# Substitutions in a minibinder against a DUF1851 protein

The target was a DUF1851 domain-containing protein from Micrococcales. Its site combined a helix bearing exposed nonpolar side chains, neighbouring loops and several acidic residues. All structures and binding effects described here, however reasonable they appear, were computed rather than measured.

Target sequence: MFERFRSEFAPLRDATPVVGSAWRDDRLIGVAGYVEFVGEFGGASFGGGLYRVHDDQTGPRALELVVEAFPEFAGRMRPFGYDWLGRQFAVDFGRDDAGQPHVLLLEPGTGEALEIPLSFAAFHDEELIEYADAALAAGFFEDWSAGHGDVLPLERNACVGYRVPLFLGGRDVIENLELSDLDVYWSICGQLRRGTLNLPPGTSVNQVASDG

Starting 68-residue binder, the initial working design: MRKRWSRSEYRRPFFEYLFARLEDALEAMRERGGFDADAELDIDFDRIWRRFRESPSFELFEEELERR

The predicted pose of the binder on its target:
């Protein structure tokens, strides 16, 4: 399994040492191919941060961030990887084909969740191989990177985030991109998303009154 | 000559960083006319700080400030 990923995508692997261990989440370990894949590639970064695989340090943190930003998917998914834009790729346990759950893309900048109707294995061995530019916005990363060589390869805790999230009217252009801390970016986008879609007045008043 | 900072001393510079990032988003909302004063956003800065100080990013942030 993962023959095309090893031969065509894995050569992009960055030299950065892997610090964490494979993330053996109770639900992800039941996904076909997952244990094999993270045993080899857990905690790896590819293409200067174009694509990164979660480890036992980043995975649980990403799950917390995603649940906060997209509470409608709480209990339904587990993120396994993320791209240079900080977008999270997750196994969606709420949608499958013949018992193989599909991939879900959660985008902090757009506030959208997109279904990728492929298994975990097919995502890595087909989608990333045949459609990497579309799947990971690789051309956009190339364009951004041309002016930011001093911060490449991206640190694993970094992403390139939108200064103004797209769901708030920000434009999808290089001028609206900035090097960001992954946790901060997701937290801000997530809280803004929840605040603009489903702001409870009582919660707002209590937080303001506490004057933290 | 690098300064040593306690973890509590990094809270203020971190909040300044957060305010800078949030300000751009709030300004965009106001310009679009979509920001409702009666539906004020309630950003939990302390929750972001608690998560950040426990992450690898805190060490990088610490090193950056110590270079000053």
């Amino acid at each position: 399994m993962f023959e095309r990923f090893r031969s065509e995508f894995a050569p992009l692997r960055d030299a950065t040492p892997v610090v964490g261990s494979a993330w053996r989440d109770d639900r992800l370990i039941g996904v076909a191919g997952y244990v094999e894949f993270v045993g080899e590639f857990g905690g790896a970064s590819f293409g200067g941060g174009l694509y990164r695989v979660h480890d036992d340090q980043t995975g649980p943190r990403a799950l917390e961030l995603v649940v906060e930003a997209f509470p409608e998917f709480a209990g339904r998914m587990r993120p396994f990887g993320y791209d240079w834009l900080g977008r999270q790729f997750a196994v969606d346990f709420g949608r499958d084909d013949a018992g193989q759950p599909h991939v879900l893309l959660l985008e902090p900048g757009t506030g959208e969740a997109l279904e990728i109707p492929l298994s975990f294995a097919a995502f890595h061995d087909e989608e990333l191989i045949e459609y990497a530019d579309a799947a990971l916005a690789a051309g956009f990363f190339e364009d951004w990177s041309a002016g930011h060589g001093d911060v490449l390869p991206l640190e694993r805790n970094a992403c390139v985030g939108y200064r103004v999230p797209l769901f708030l009217g920000g434009r999808d252009v290089i001028e609206n991109l900035e090097l960001s801390d992954l946790d901060v970016y997701w937290s801000i986008c997530g809280q803004l998303r929840r605040g603009t879609l489903n702001l409870p007045p009582g919660t707002s008043v209590n937080q303001v009154a506490s004057d933290g | 000559m690098r300064k040593r900072w306690s973890r509590s001393e990094y809270r203020r510079p971190f909040f300044e960083y957060l305010f800078a990032r949030l300000e751009d988003a709030l300004e965009a909302m106001r310009e679009r006319g979509g920001f409702d004063a009666d539906a004020e956003l309630d950003i939990d800065f302390d929750r972001i700080w608690r998560r950040f100080r426990e992450s690898p990013s805190f060490e990088l942030f610490e090193e950056e400030l110590e270079r000053r």

## Trial 1: R51F and S57E

With R51F and S57E, predicted engagement was far worse than for the working design. Binder Arg51 had formed salt bridges with target Glu64 and Glu68, while binder Ser57 had hydrogen-bonded to target Asn157 and Asp181. No reliable pose emerged. Removing a cation and adding an anion probably both suited this acidic surface poorly.

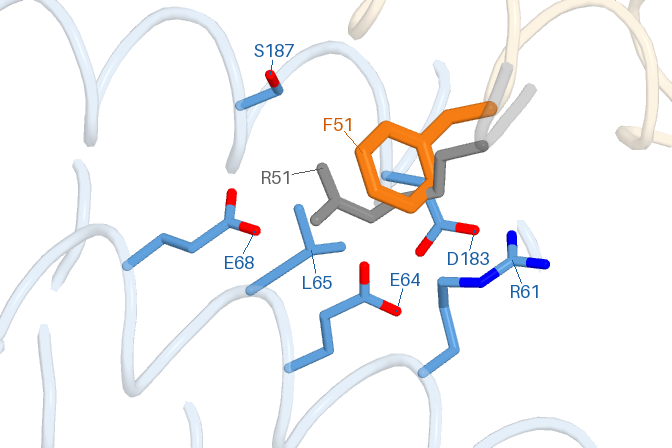
R51F near target Glu64, Glu68 and Asp183, with the old side chain gray, the new one orange and target residues blue. Dashes in these pictures mark polar contacts in a single prediction; the text goes by what most predictions agree on, which may be fewer bonds.

## Trial 2: R32N and L60Y

The binder with R32N and L60Y was expected to bind less avidly than the working design. Binder Arg32 had rested against target Leu168, which the shorter asparagine might not reach. Binder Leu60 had only grazed the target. The new pose was too uncertain to explain the loss.

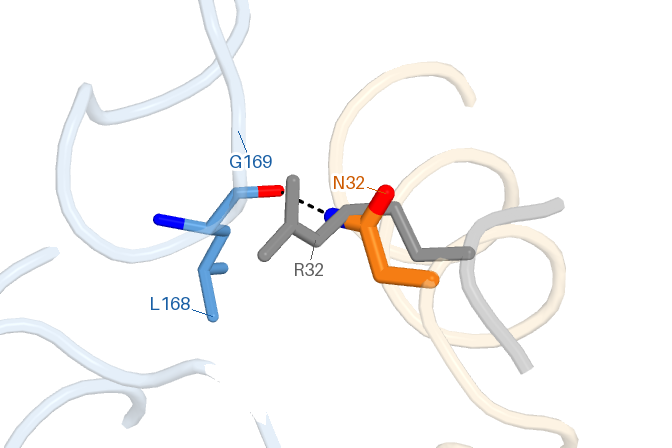
R32N beside target Leu168 and Gly169.

## Trial 3: Y17E and A28M

Y17E with A28M was predicted to reduce affinity. Binder Tyr17 and Ala28 had lain against target Val184 and Val164, respectively. Placing charge beside one valine or bulk beside the other could have been costly, but no dependable pose was available to check.

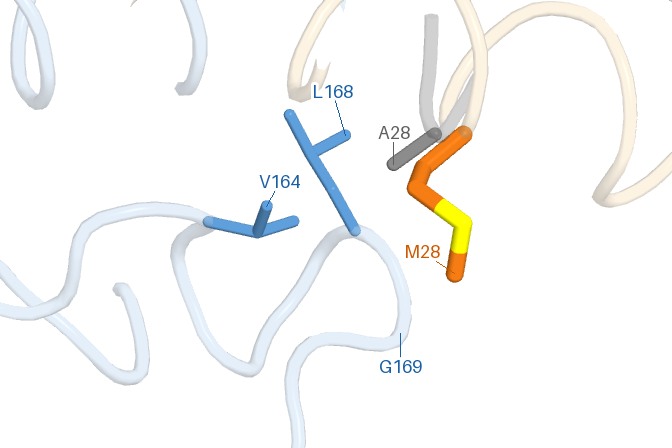
A28M near target Val164, Leu168 and Gly169.

## Trial 4: R32T and F52D

R32T and F52D greatly impaired modelled binding, and the binder could not be placed with confidence. Binder Arg32, next to target Leu168, was again shortened. Binder Phe52 had covered target Val184 and Asp181, where aspartate would offer little nonpolar surface and might repel the neighbouring carboxylate.

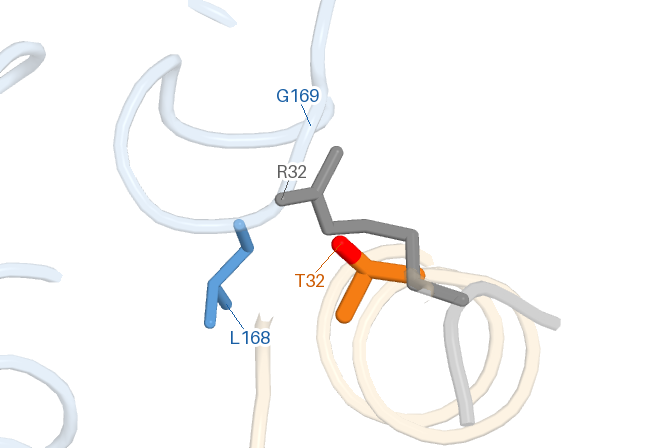
R32T beside target Leu168 and Gly169.

## Trial 5: R21H and E40L

With R21H and E40L, the target was predicted to be engaged less well. Binder Arg21 had formed a salt bridge with target Glu178, which the shorter, mostly neutral histidine was unlikely to preserve. Binder Glu40 had made only marginal contact. The resulting pose was unreliable.

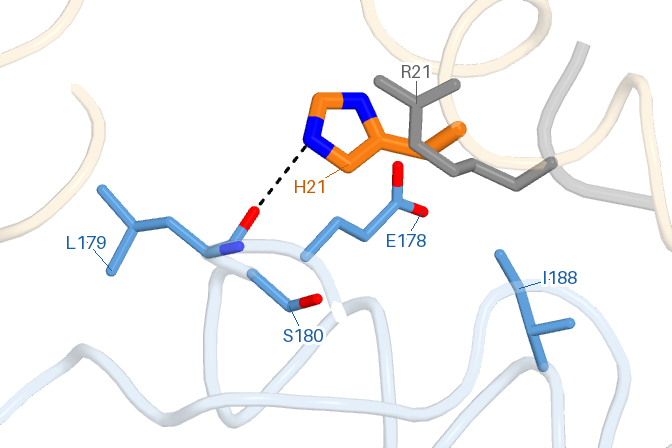
R21H near target Glu178 and Ile188.

## Trial 6: F52W and E54A

The F52W and E54A variant was expected to bind less avidly. Binder Glu54 had scarcely reached target Arg61, whereas Phe52 had sat against target Asp181 and Val184. No trustworthy pose resulted, but the losses with both aspartate and tryptophan suggested that this position might be sensitive to shape as well as polarity.

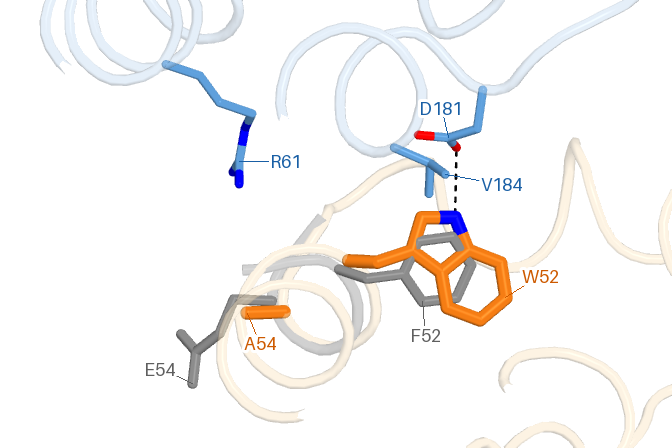
F52W and E54A with target Arg61, Asp181 and Val184.

## Trial 7: L18R and D46E

L18R with D46E was computed to be strongly affinity-reducing. Binder Leu18 had lightly touched target Val184 and Ile188, and binder Asp46 had no persistent target contact. A long, charged side chain beside that nonpolar patch was the likelier cause, although the pose remained undetermined.

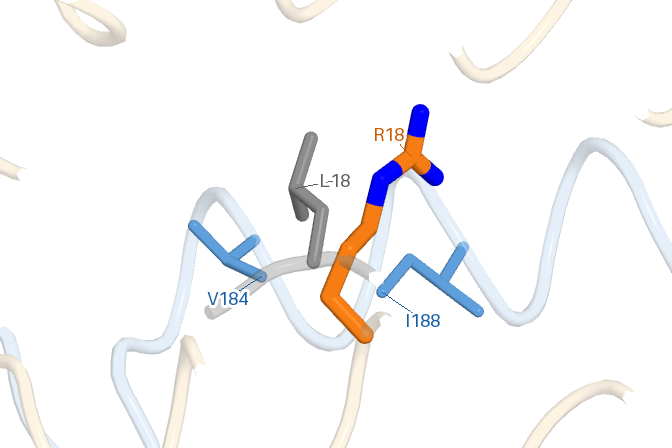
L18R near target Val184 and Ile188.

## Trial 8: I48V and P56G

I48V and P56G greatly improved predicted binding, and this variant became the working design. Binder Ile48 had contacted target Val184 and Ser187; the smaller valine met Val184 and Ile188, a wholly nonpolar pair. Binder Pro56 had brushed target Asn157, while glycine made no lasting contact.

The pose shifted. Binder Tyr17 left target Val184 and hydrogen-bonded to Glu178, while binder Arg51 lost hydrogen bonds to target Arg61 and Ser187. Reduced bulk or a freer backbone may have allowed a better fit, but neither substitution was tested alone.

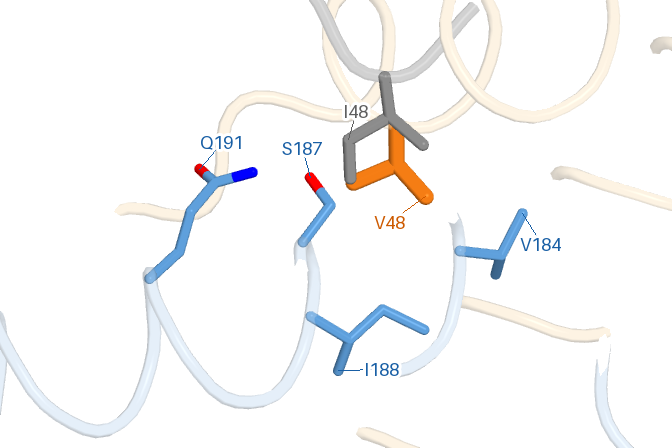
I48V with target Val184, Ser187 and Ile188.

## Trial 9: R21I and E64D

With R21I and E64D, modelled engagement was far worse than for the new working design. Binder Arg21 had paired with target Glu178, hydrogen-bonded to the backbone of Tyr162 and Arg163, and leaned on Ile188. Isoleucine could make none of those polar bonds and retained only faint contact. Shortening binder Glu64 removed a like-charge approach to target Glu178 but also loosened packing against Leu179.

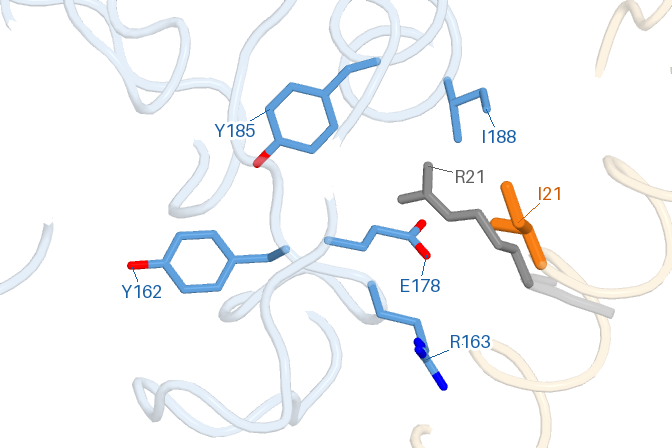
R21I near target Tyr162, Arg163, Glu178 and Ile188.

## Trial 10: A25V and D36Q

The binder with A25V and D36Q was expected to bind about as avidly as the working design, which was retained. Binder Val25 packed against target Val164, Leu168 and Leu192, where alanine had made little contact. Binder Gln36, however, lacked the backbone hydrogen bonds that Asp36 had made with target Gly202, Thr203 and Ser204. The gain and loss may have cancelled.

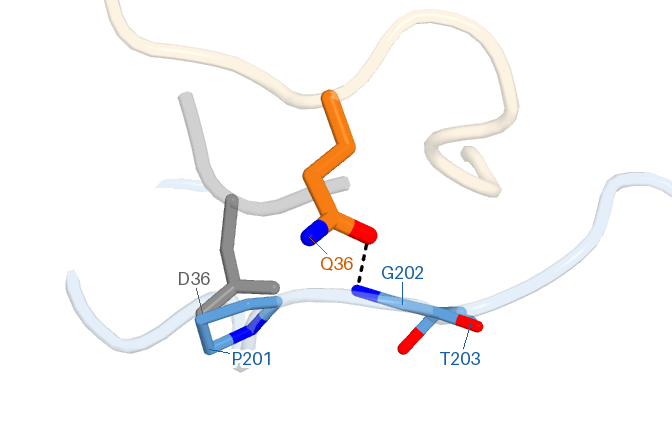
D36Q near target Gly202 and Thr203, with the old binder overlaid on the new pose.

## Trial 11: L26V and S55N

L26V with S55N was predicted to reduce affinity sharply. Binder Leu26 had reached target Val205 and Gln207, but valine did not. Binder Ser55 had hydrogen-bonded to target Asn157 and Asp181; asparagine bonded to Arg61 and Asp183, keeping a backbone bond to Asn157. These new bonds apparently did not make up for the lost contacts.

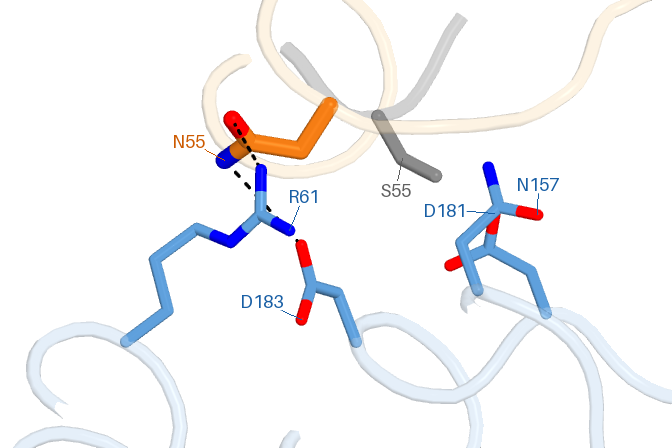
S55N among target Arg61, Asn157, Asp181 and Asp183.

## Trial 12: F14Y and F45Y

F14Y and F45Y greatly impaired computed binding. Binder Phe14 had packed against target Val184, and Phe45 against target Ser210. Both contacts disappeared as the pose shifted, and binder Arg21 lost its hold on target Tyr162 and Ile188. One or both added hydroxyls may have been hard to accommodate.

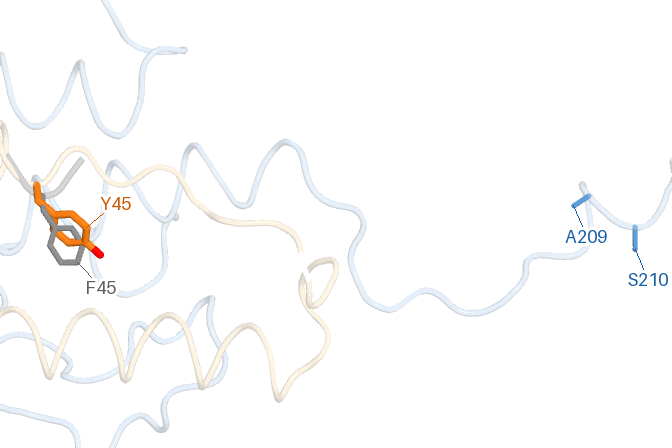
F45Y near target Ala209 and Ser210.

## Trial 13: A37E and D42P

With A37E and D42P, the target was predicted to be engaged less well. The backbone of binder Ala37 had hydrogen-bonded to target Asn206, a bond absent with glutamate. Binder Pro42 packed against target Leu192 and Gly195, whereas aspartate had only skimmed Gln191. The pose moved, possibly because proline constrained the loop.

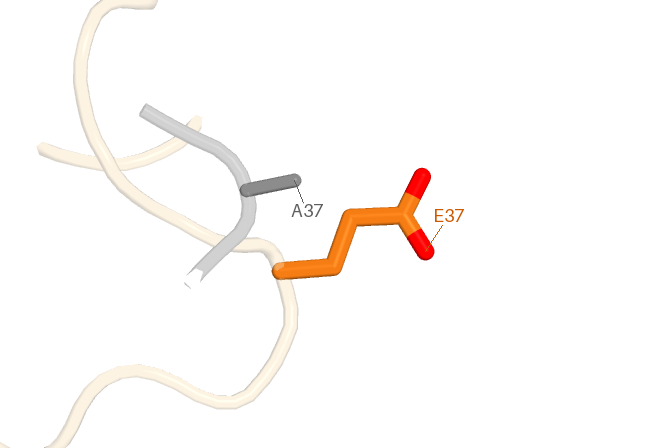
A37E, with the old binder overlaid on the new pose and no target residue near enough to draw.

## Trial 14: R21L and F35T

The R21L and F35T variant was expected to bind far less avidly, and it yielded no credible pose. Leucine could not reproduce the polar bonds of binder Arg21. Threonine was probably too small to replace binder Phe35 against target Leu168, Leu199, Thr203 and Ser204. Histidine, isoleucine and leucine at binder position 21 had all accompanied losses, though always with a second substitution.

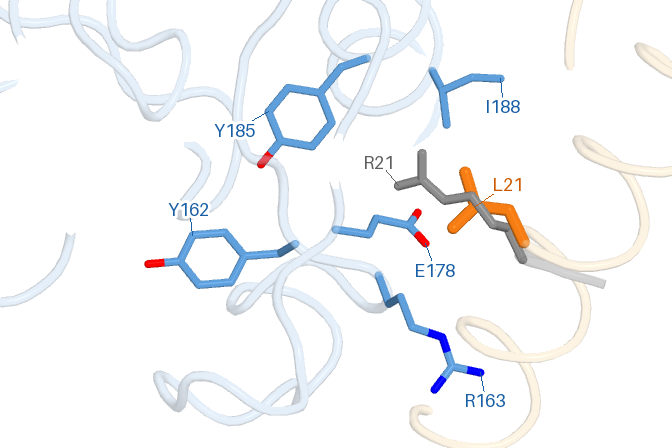
R21L near target Tyr162, Arg163, Glu178 and Ile188.

## Trial 15: S8E and I43V

S8E with I43V was predicted to enhance affinity, and both were carried into the working design. Neither serine nor glutamate at binder position 8 held a target contact. Binder Val43 kept the packing of isoleucine against target Gln191 and Leu192. Nearby, binder Leu41 gained contact with target Leu168, while binder Leu26 and Met29 lost target Val205. The smaller side chain may have let the loop settle differently, but the contacts did not clearly explain the gain.

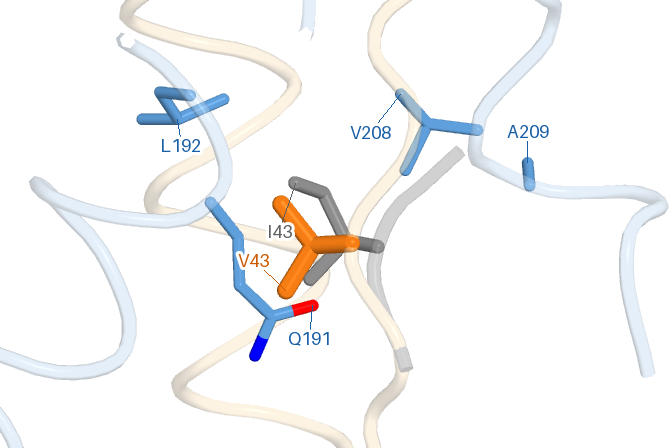
I43V beside target Gln191 and Leu192.

## Trial 16: G34S and E40R

G34S and E40R greatly impaired predicted binding relative to the updated working design. Binder Gly34 had shared a backbone hydrogen bond with target Gly202, which serine lost. Binder Glu40 had bonded to the backbone of target Val205 and Gln207; arginine only packed against Val208. Binder Phe35 and Leu41 also left target Leu168, suggesting a disturbed loop.

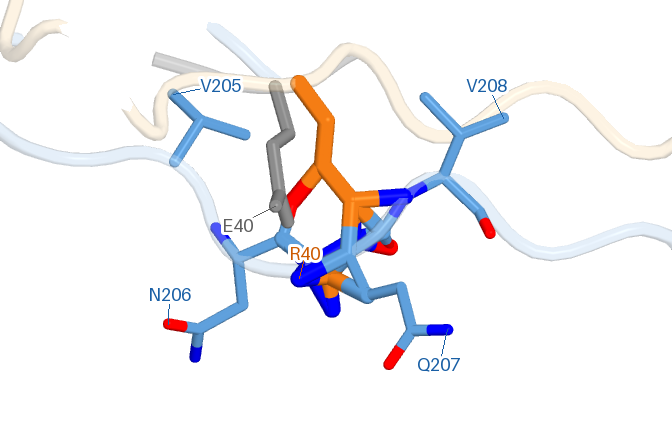
E40R near target Val205, Asn206, Gln207 and Val208.

## The resulting design

The best design carried S8E, I43V, I48V and P56G. It had a confidently modelled interface and was predicted to bind far better than the starting binder.

Final sequence: MRKRWSREEYRRPFFEYLFARLEDALEAMRERGGFDADAELDVDFDRVWRRFRESGSFELFEEELERR

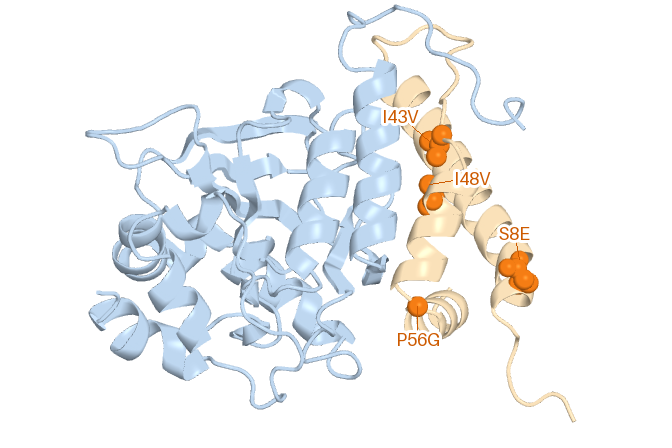
The final complex, with the target pale blue, the binder pale orange and the substituted side chains as orange spheres.

## What the predictions favored

Because substitutions came in pairs, individual preferences remained inferences. The predictions favored nonpolar binder side chains along the target's Val184, Ile188 and Leu192 surface: phenylalanine at positions 14 and 52, leucine at 18, and compact valines at 43 and 48. Binder Phe35 and Leu41 covered target Leu168.

Around this core, they favored binder Arg21 and Tyr17 facing target Glu178, binder Arg51 facing target Glu64 and Glu68, and small serines at binder positions 55 and 57 beside target Asp181. Binder Gly34 and Glu40 supplied hydrogen bonds to the backbone of the target's 202–207 loop.

Changes to avoid, by these predictions, included replacing binder Arg21 or Arg51, adding charge or bulk to the nonpolar core, and altering the binder loop in ways that sacrificed its backbone hydrogen bonds.